Designing a minibinder against V-set domain-containing T-cell activation inhibitor 1

The target is the Ig-like V-type domain of human V-set domain-containing T-cell activation inhibitor 1.

Target sequence: PEVNVDYNASSETLRCEAPRWFPQPTVVWASQVDQGANFSEVSNTSFELNSENVTMKVVSVLYNVTINNTYSCMIENDIAKATGDIKVT

Starting binder sequence: SNNSPAAKARRRAELEAMLRERKRYLRLYKRRLRRLRREFNAAGGSSSKIARAIARTKQQIRVTRMAIRILRRLLRELDAS

Here is the predicted structure of the unmutated complex.
């Protein structure tokens, strides 16, 4: 499954997007620098049900992103697992 | 055109397949919720791990019910066109 991750330097955020998910997945962020850190309190994940194909678009935003770090957006449900990676420079 | 009887038949079959699939998920999640509630009570009602699993399962049920409502509406619209 396709996972797209974008960095916004002005807001210091990462945005992770993935279309066509069903059932509703979970999203977990991870960092190479802060391995084991729990990013749930500095992230916001939302799901938008597409009425045309009855699947969800997953959007997750991670706040307080630091440069010189590699982040992963890991998306998973009972059926599928996908990861998007980005190095912030 | 996309309004041909053949195109409508293909679309109807797709929507019906999606609807059957979503109804199956709904049944599975309802069973999972009942099992989790029993496990939660058996563990003394204070397990945060089980409580989070219950919350996630309730959310799946809500989303799946919404998906079923949308599919039924799309089928009605297709039959009316």
């Amino acid at each position: 499954p396709e996972v797209n991750v974008d960095y916004n330097a002005s807001s210091e955020t990462l945005r992770c997007e993935a279309p066509r998910w069903f059932p509703q997945p979970t999203v977990v962020w991870a960092s190479q620098v802060d391995q084991g850190a729990n990013f749930s309190e500095v992230s916001n994940t939302s799901f938008e049900l597409n009425s045309e194909n009855v699947t969800m678009k997953v959007v997750s935003v991670l706040y307080n992103v630091t440069i010189n770090n590699t982040y992963s957006c890991m998306i998973e449900n009972d059926i599928a697992k996908a990861t998007g990676d980005i190095k912030v420079t | 055109s996309n309004n041909s009887p053949a195109a409508k038949a293909r679309r109807r079959a797709e929507l019906e397949a999606m609807l059957r699939e979503r109804k199956r998920y709904l049944r599975l999640y309802k069973r999972r919720l009942r099992r989790l509630r029993r496990e939660f009570n058996a563990a003394g009602g204070s397990s945060s791990k089980i409580a989070r699993a219950i919350a996630r399962t309730k959310q799946q049920i809500r989303v799946t019910r919404m998906a079923i409502r949308i599919l039924r509406r799309l089928l009605r619209e297709l039959d009316a066109s």

All structures and binding outcomes here are computed predictions, and none has been measured in an experiment.

1. In the binder's first helix, Tyr25 rests against target Phe22, Pro23 and Ile79, and Arg32 forms a salt bridge with target Asp78. Is the binder predicted to be worse after Tyr25→Leu + Arg32→His? Yes, much worse, so the starting design remains the running best. The mutant has no reliable placement on the target. Losing the aromatic ring, the positive charge or both may be responsible.

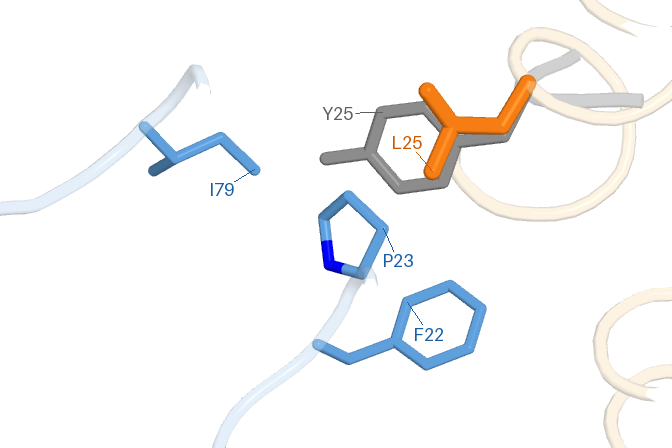
Tyr25→Leu near target Phe22, Pro23 and Ile79, with the old side chain gray, the new one orange and target residues blue. Each close-up shows one of several predicted models, with close polar atoms joined by dashes; some don't hold up in repeat predictions, and the text doesn't count them.

2. Binder Arg22 lies against target Phe22 and hydrogen-bonds to the backbone of target Val54. In the second helix, Arg56 has no lasting contact, while Ile70 meets target Leu49 and Ser51. What would you expect from Arg22→His + Arg56→Glu + Ile70→Leu? Expect far weaker binding, and the mutant is dropped. No dependable complex emerges. Histidine may be a poor substitute for the long arginine, but the three effects cannot be separated.

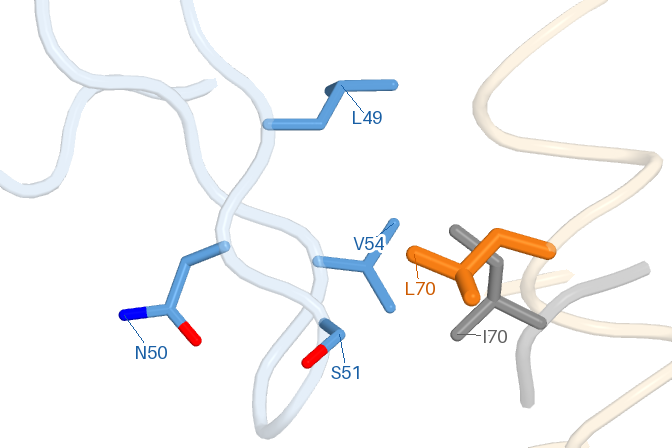
Ile70→Leu beside target Leu49, Ser51 and Val54.

3. Binder Val63, in the second helix, touches target Met56. What is the impact of Val63→Met? Predicted binding strength increases, and this mutant becomes the running best. Met63 reaches both Leu49 and Met56 of the target, although binder Gln59 loses its hydrogen bond to target Gln24 and binder Gln60 loses its packing there. A longer, flexible nonpolar side chain probably fits this hydrophobic patch better.

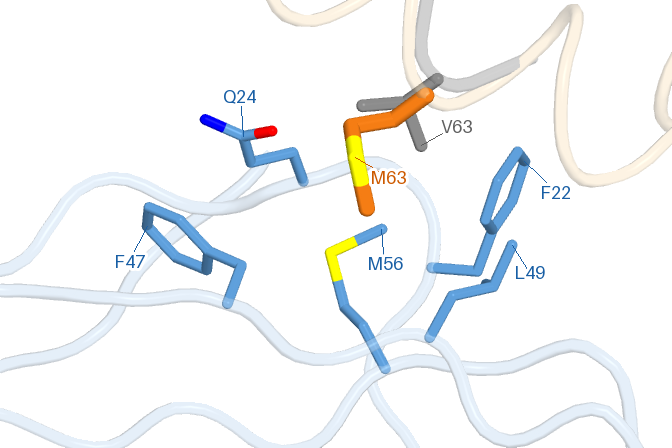
Val63→Met among target Phe47, Leu49 and Met56.

4. Binder Arg22 holds target Phe22 and the Val54 backbone, whereas binder Arg56 has no regular partner. Briefly, what does Arg22→Phe + Arg56→His do to predicted binding? It impairs it severely, and neither substitution is kept. The binder's position becomes uncertain. Phenylalanine has no charge and cannot donate a side-chain hydrogen bond, which makes position 22 the likelier cause.

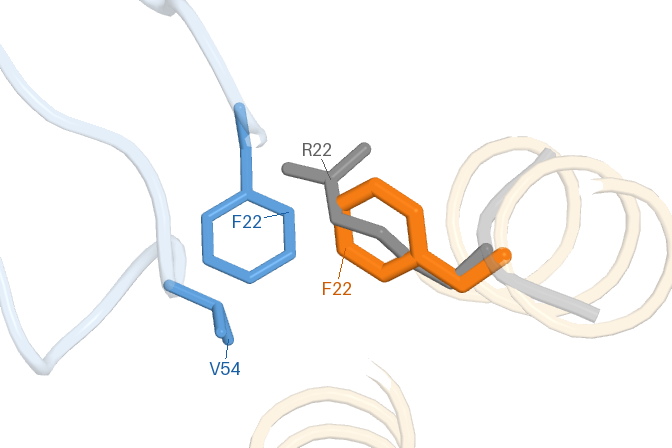
Binder Arg22→Phe near target Phe22 and Val54, with the old binder overlaid on the new pose.

5. Binder Tyr29, in the first helix, leans on target Pro23, while binder Ala43 and Arg56 make no sustained contact. How would Tyr29→Lys + Ala43→Asn + Arg56→Glu change engagement with the target? It greatly weakens modelled engagement, and the running best stands. No convincing bound arrangement is found. Lysine may miss the packing that a flat ring offers proline, though the charge reversal at position 56 could also matter.

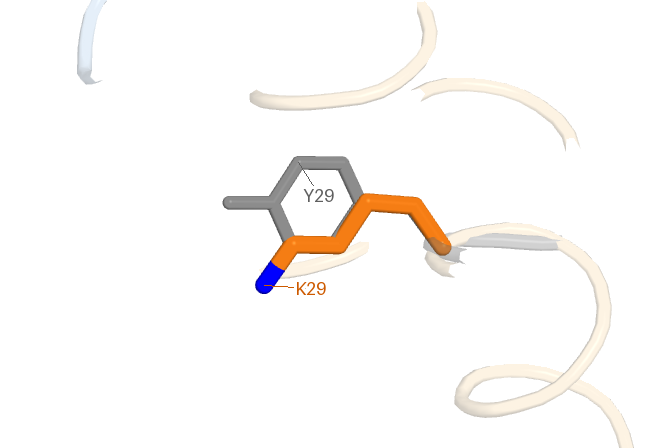
Tyr29→Lys, with the old binder overlaid on the new pose.

6. Along the binder's second helix, Gln59 grazes target Gln24, Met66 rests on target Leu49, and Ile70 meets target Leu49 and Ser51. Would Gln59→Ser + Met66→Lys + Ile70→Leu bind more tightly or more loosely than the running best? Far more tightly, by prediction, and all three substitutions are carried forward. Ser59 hydrogen-bonds to target Gln24, Leu70 sits against target Ser51 and Val54, and Lys66 only brushes target Leu49. Binder Met18 also gains contact with target Asn53. The new hydrogen bond and rearranged packing plausibly help, but no single substitution can take the credit.

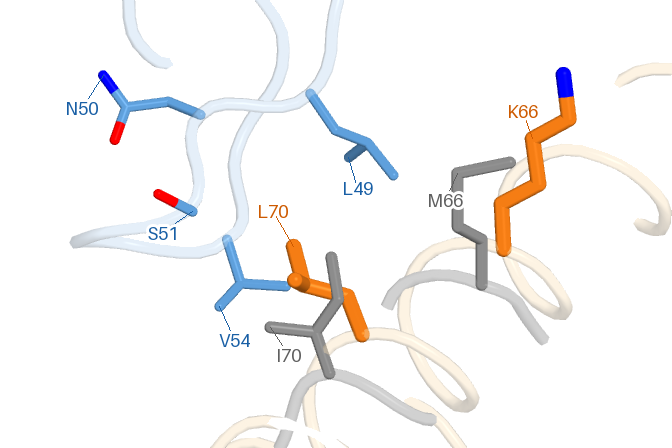
Ile70→Leu + Met66→Lys beside target Leu49, Ser51 and Val54.

7. Binder Tyr29 contacts target Pro23, and Leu74, late in the second helix, skims target Ser51 and Val54. Is the binder worse than the running best after Tyr29→Phe + Leu74→Lys? No, it is predicted to bind slightly better and becomes the running best. Phe29 keeps the proline contact, suggesting that the hydroxyl is dispensable. Lys74 lies along target Val54 and hydrogen-bonds to the backbone of target Ser51, as suits a hydrocarbon chain tipped with an amine. Binder Arg11 loses its hydrogen bond to the target Glu52 backbone and binder Met18 leaves target Asn53, perhaps limiting the gain.

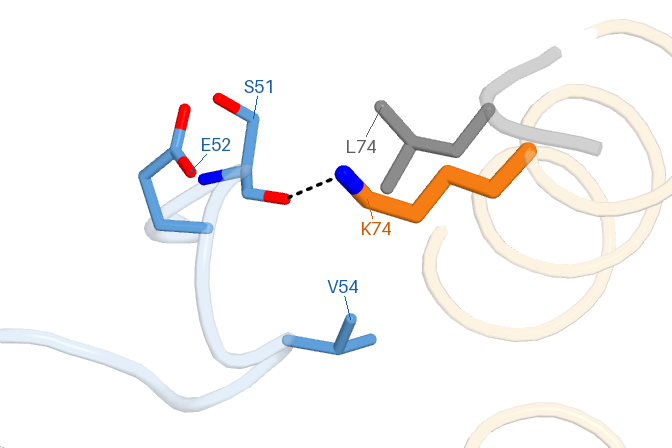
Leu74→Lys beside target Ser51, Glu52 and Val54.

8. In the second helix, Met63 touches target Met56, Ala67 touches target Leu49, and Lys74 engages target Ser51 and Val54. What would you expect from Met63→Tyr + Ala67→Tyr + Lys74→Tyr? Expect much weaker binding, so the mutant is set aside. It cannot be placed with confidence. Three bulky rings may crowd this face of the helix, especially where a small alanine was already close enough to reach the target.

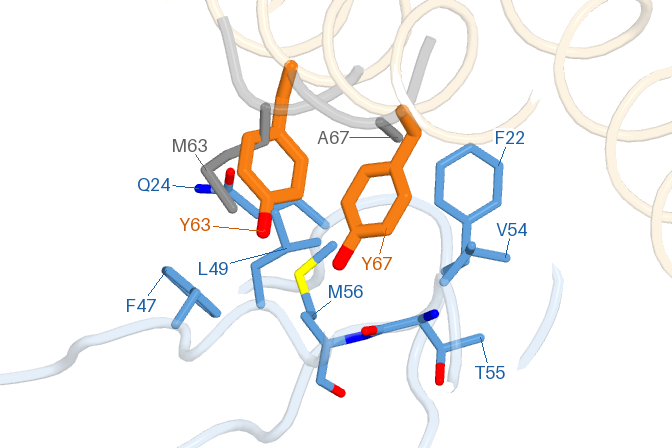
Ala67→Tyr + Met63→Tyr among target Phe47, Leu49, Val54 and Met56.

9. Binder Arg22 spans target Phe22 and the Val54 backbone. What is the impact of Arg22→Trp alone? Computed binding strength decreases sharply, and arginine stays. Trp22 preserves both interactions and adds target Leu49 and Met56, while binder Glu21 reaches target Phe22. However, binder Tyr25 trades target Phe22 for Gln24, binder Phe29 leaves target Pro23, and binder Arg32 loses its salt bridge to target Asp78. The large ring seems to gain local packing at the expense of the rest of the first helix.

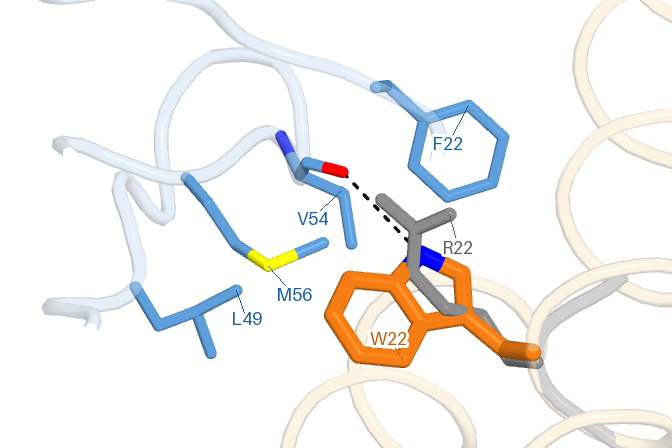
Binder Arg22→Trp among target Phe22, Leu49, Val54 and Met56, with the old binder overlaid on the new pose.

10. Binder Tyr25 covers target Phe22, Pro23 and Ile79, and Leu71 in the second helix meets target Val54. Briefly, what does Tyr25→Arg + Leu71→Trp do to predicted binding? It impairs it greatly, leaving the running best unchanged. The complex is too uncertain to assign contacts. A charge on a nonpolar patch, excess bulk at position 71 or both could explain the loss.

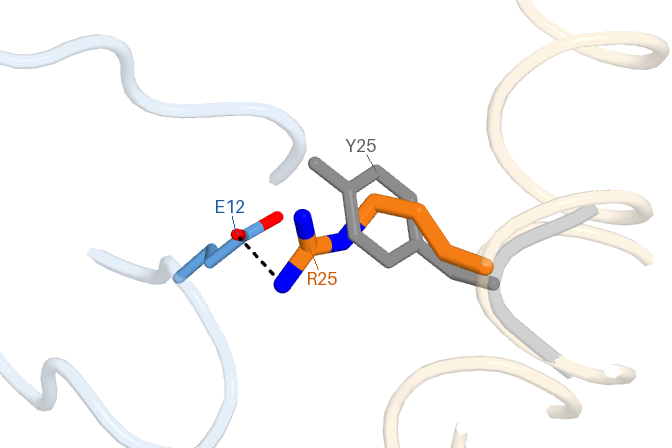
Tyr25→Arg with target Glu12, the old binder overlaid on the new pose.

11. Binder Ser59 hydrogen-bonds to target Gln24. How would Ser59→Val change engagement? It weakens predicted engagement substantially, so serine is retained. Val59 hardly reaches Gln24, and binder Ala67 loses target Leu49. Binder Gln60 regains packing against target Gln24 and binder Arg11 bonds to the target Glu52 backbone again, but these do not compensate. Since valine has no hydroxyl, this single substitution suggests that a small hydrogen-bonding side chain matters here.

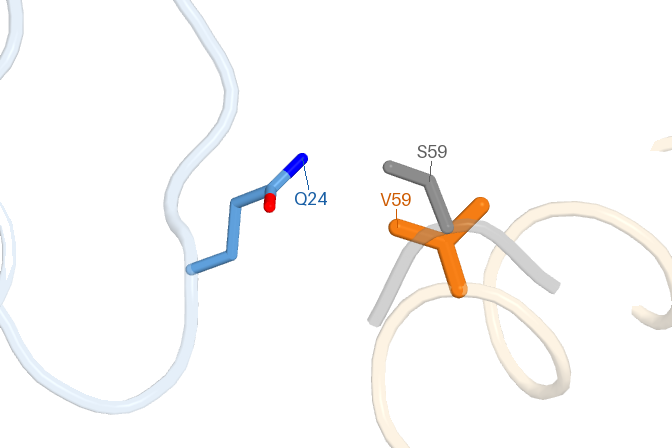
Ser59→Val beside target Gln24.

12. Binder Arg22 both contacts target Phe22 and bonds to the target Val54 backbone. Would Arg22→Tyr bind more tightly or more loosely than the running best? Much more loosely in the prediction, and it is not adopted. No trustworthy binding position is found. Tyrosine can donate a hydrogen bond, but its rigid, neutral ring probably cannot replace arginine's flexible chain and charged tip.

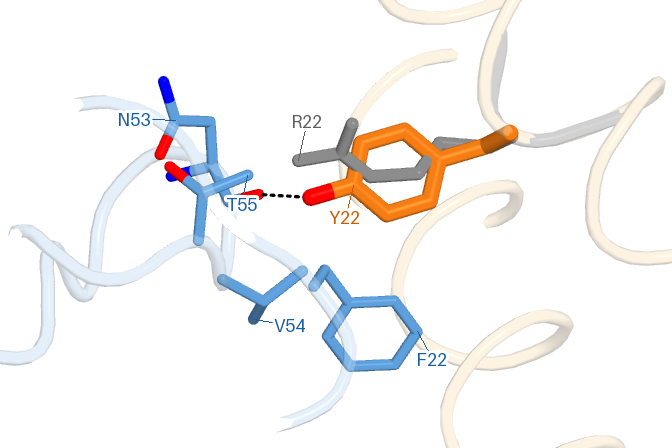
Binder Arg22→Tyr near target Phe22, Asn53 and Val54, with the old binder overlaid on the new pose.

13. Binder Met18 and Leu71, one from each helix, both press against target Val54. Is the binder worse than the running best after Met18→Glu + Leu71→Phe? Yes, modelled binding is far worse, and both substitutions are discarded. The binder shifts, with Glu18 forming a salt bridge to target Arg20 and Phe71 meeting target Asn53. Binder Arg22 switches its backbone partner from target Val54 to Asn53, and binder Arg56 pairs with target Asp78. Meanwhile, binder Tyr25 loses target Pro23 and binder Ser59 loses its bond to target Gln24. The new salt bridges apparently cannot make up for the disturbed fit around Val54.

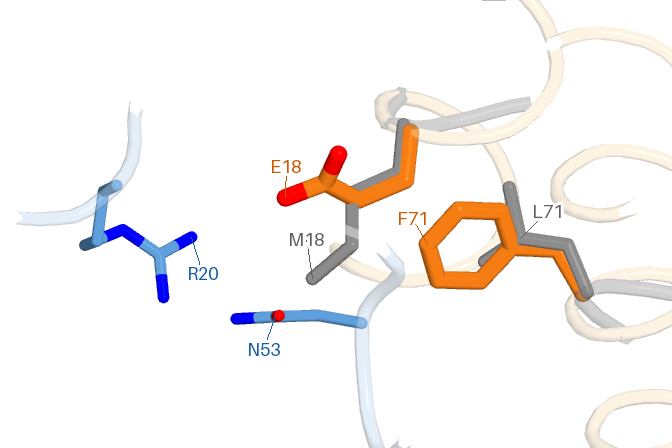
Met18→Glu + Leu71→Phe with target Arg20 and Asn53, the old binder overlaid on the new pose.

14. Binder Met63 contacts target Met56, Lys66 brushes target Leu49, and Leu70 spans target Leu49, Ser51 and Val54. What would you expect from Met63→Val + Lys66→Met + Leu70→Ile, which restores three starting residues? Expect far weaker binding, so the running best holds. Val63 still meets Met56 and Met66 settles against Leu49, but Ile70 keeps only Ser51 and Val54, and binder Ala67 moves from target Leu49 to Val54. Side-chain shape may matter, since valine and isoleucine branch near the backbone and generally suit helices less well than methionine and leucine.

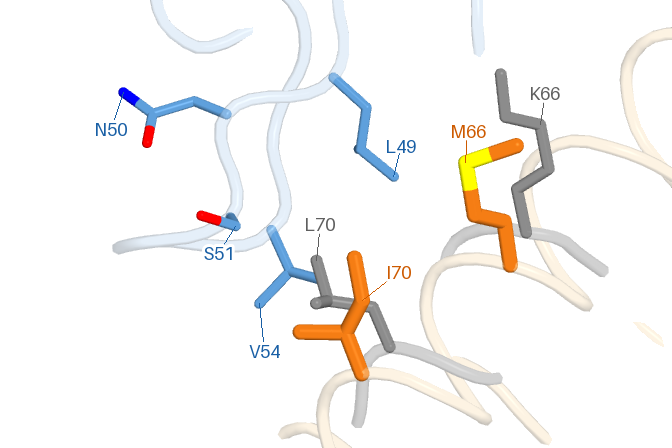
Leu70→Ile + Lys66→Met beside target Leu49, Ser51 and Val54.

15. Binder Glu21 in the first helix and Ser48 in the second lack stable target partners, while Arg22 engages target Phe22 and Val54. What is the impact of Glu21→Gln + Arg22→His + Ser48→Lys? Predicted binding strength decreases greatly, and none is kept. His22 retains the packing and the backbone hydrogen bond, Gln21 and Lys48 remain unengaged, and binder Met18 adds target Asn53. The contacts do not explain this loss.

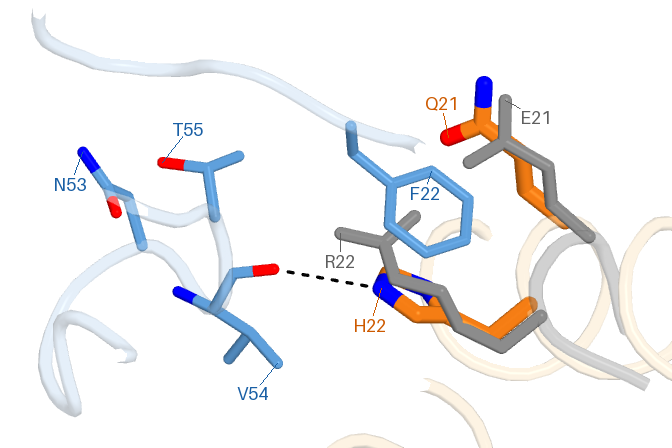
Binder Arg22→His + Glu21→Gln near target Phe22, Asn53 and Val54.

16. Binder Phe29 rests on target Pro23, Arg32 pairs with target Asp78, and Thr64 in the second helix touches target Phe22. Briefly, what does Phe29→Trp + Arg32→Lys + Thr64→Ile do to computed binding? It impairs it heavily, and the mutant is dropped. Trp29 and Ile64 make only glancing contact with those partners, and Lys32 forms no salt bridge. Binder Gln60 gains target Pro23 and Gln24, and binder Met63 gains target Phe47. Keeping a ring or a charge may not suffice when the geometry changes, though no substitution is tested alone.

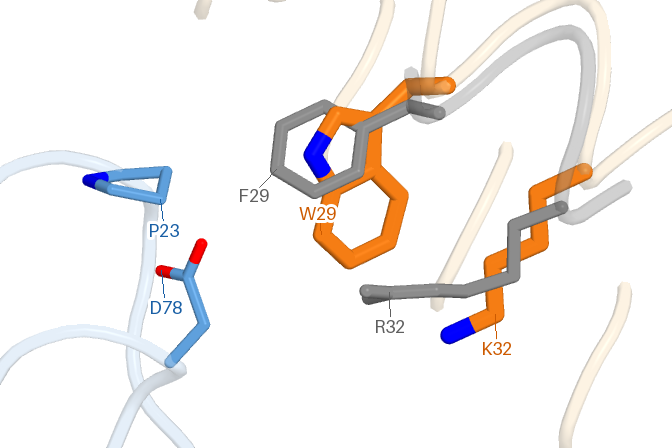
Phe29→Trp + Arg32→Lys with target Pro23 and Asp78.

The best design overall is mutant 7, which is predicted to bind far better than the starting binder and has a confidently modelled interface. It carries Tyr29→Phe + Gln59→Ser + Val63→Met + Met66→Lys + Ile70→Leu + Leu74→Lys.

Final binder sequence: SNNSPAAKARRRAELEAMLRERKRYLRLFKRRLRRLRREFNAAGGSSSKIARAIARTKSQIRMTRKAIRLLRRKLRELDAS

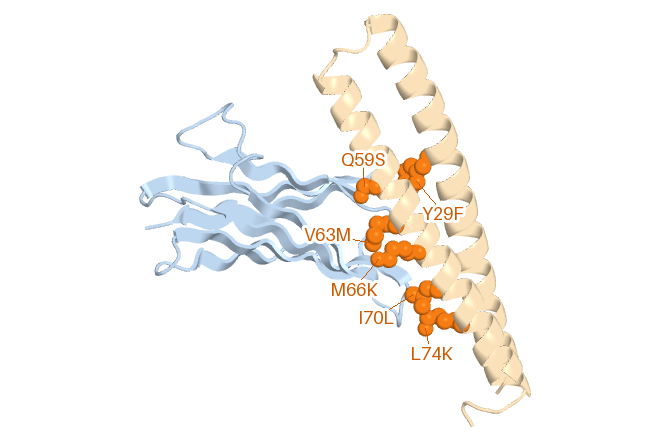
The final complex, with the target pale blue, the binder pale orange and side chains that differ from the start as orange spheres.

On the binder's first helix, the predictions favor arginine at position 22, linking target Phe22 to the Val54 backbone. They also favor aromatic rings over the target's nonpolar loop residues, with Tyr25 on Phe22, Pro23 and Ile79, and phenylalanine or tyrosine at 29 on Pro23. Binder Arg32 supplies the charge opposite target Asp78. Support for positions 25, 29 and 32 comes only from combined substitutions.

On the second helix, single substitutions favor a small, polar serine at 59 for target Gln24 and a flexible methionine at 63 for target Met56. The best predicted interface also places Thr64 against target Phe22, a small Ala67 against target Leu49, and Leu70 and Leu71 around target Val54, joined by Met18 from the first helix. Binder Lys74 adds a hydrogen bond to the target Ser51 backbone.

The predictions argue against rings at binder position 22 and valine at 59. Less certainly, they disfavor charges at 18, 25 and 29, and bulky aromatics along the second helix's contact face. Extra contacts are a poor guide when they displace existing ones, and the favored binder keeps both helices seated together.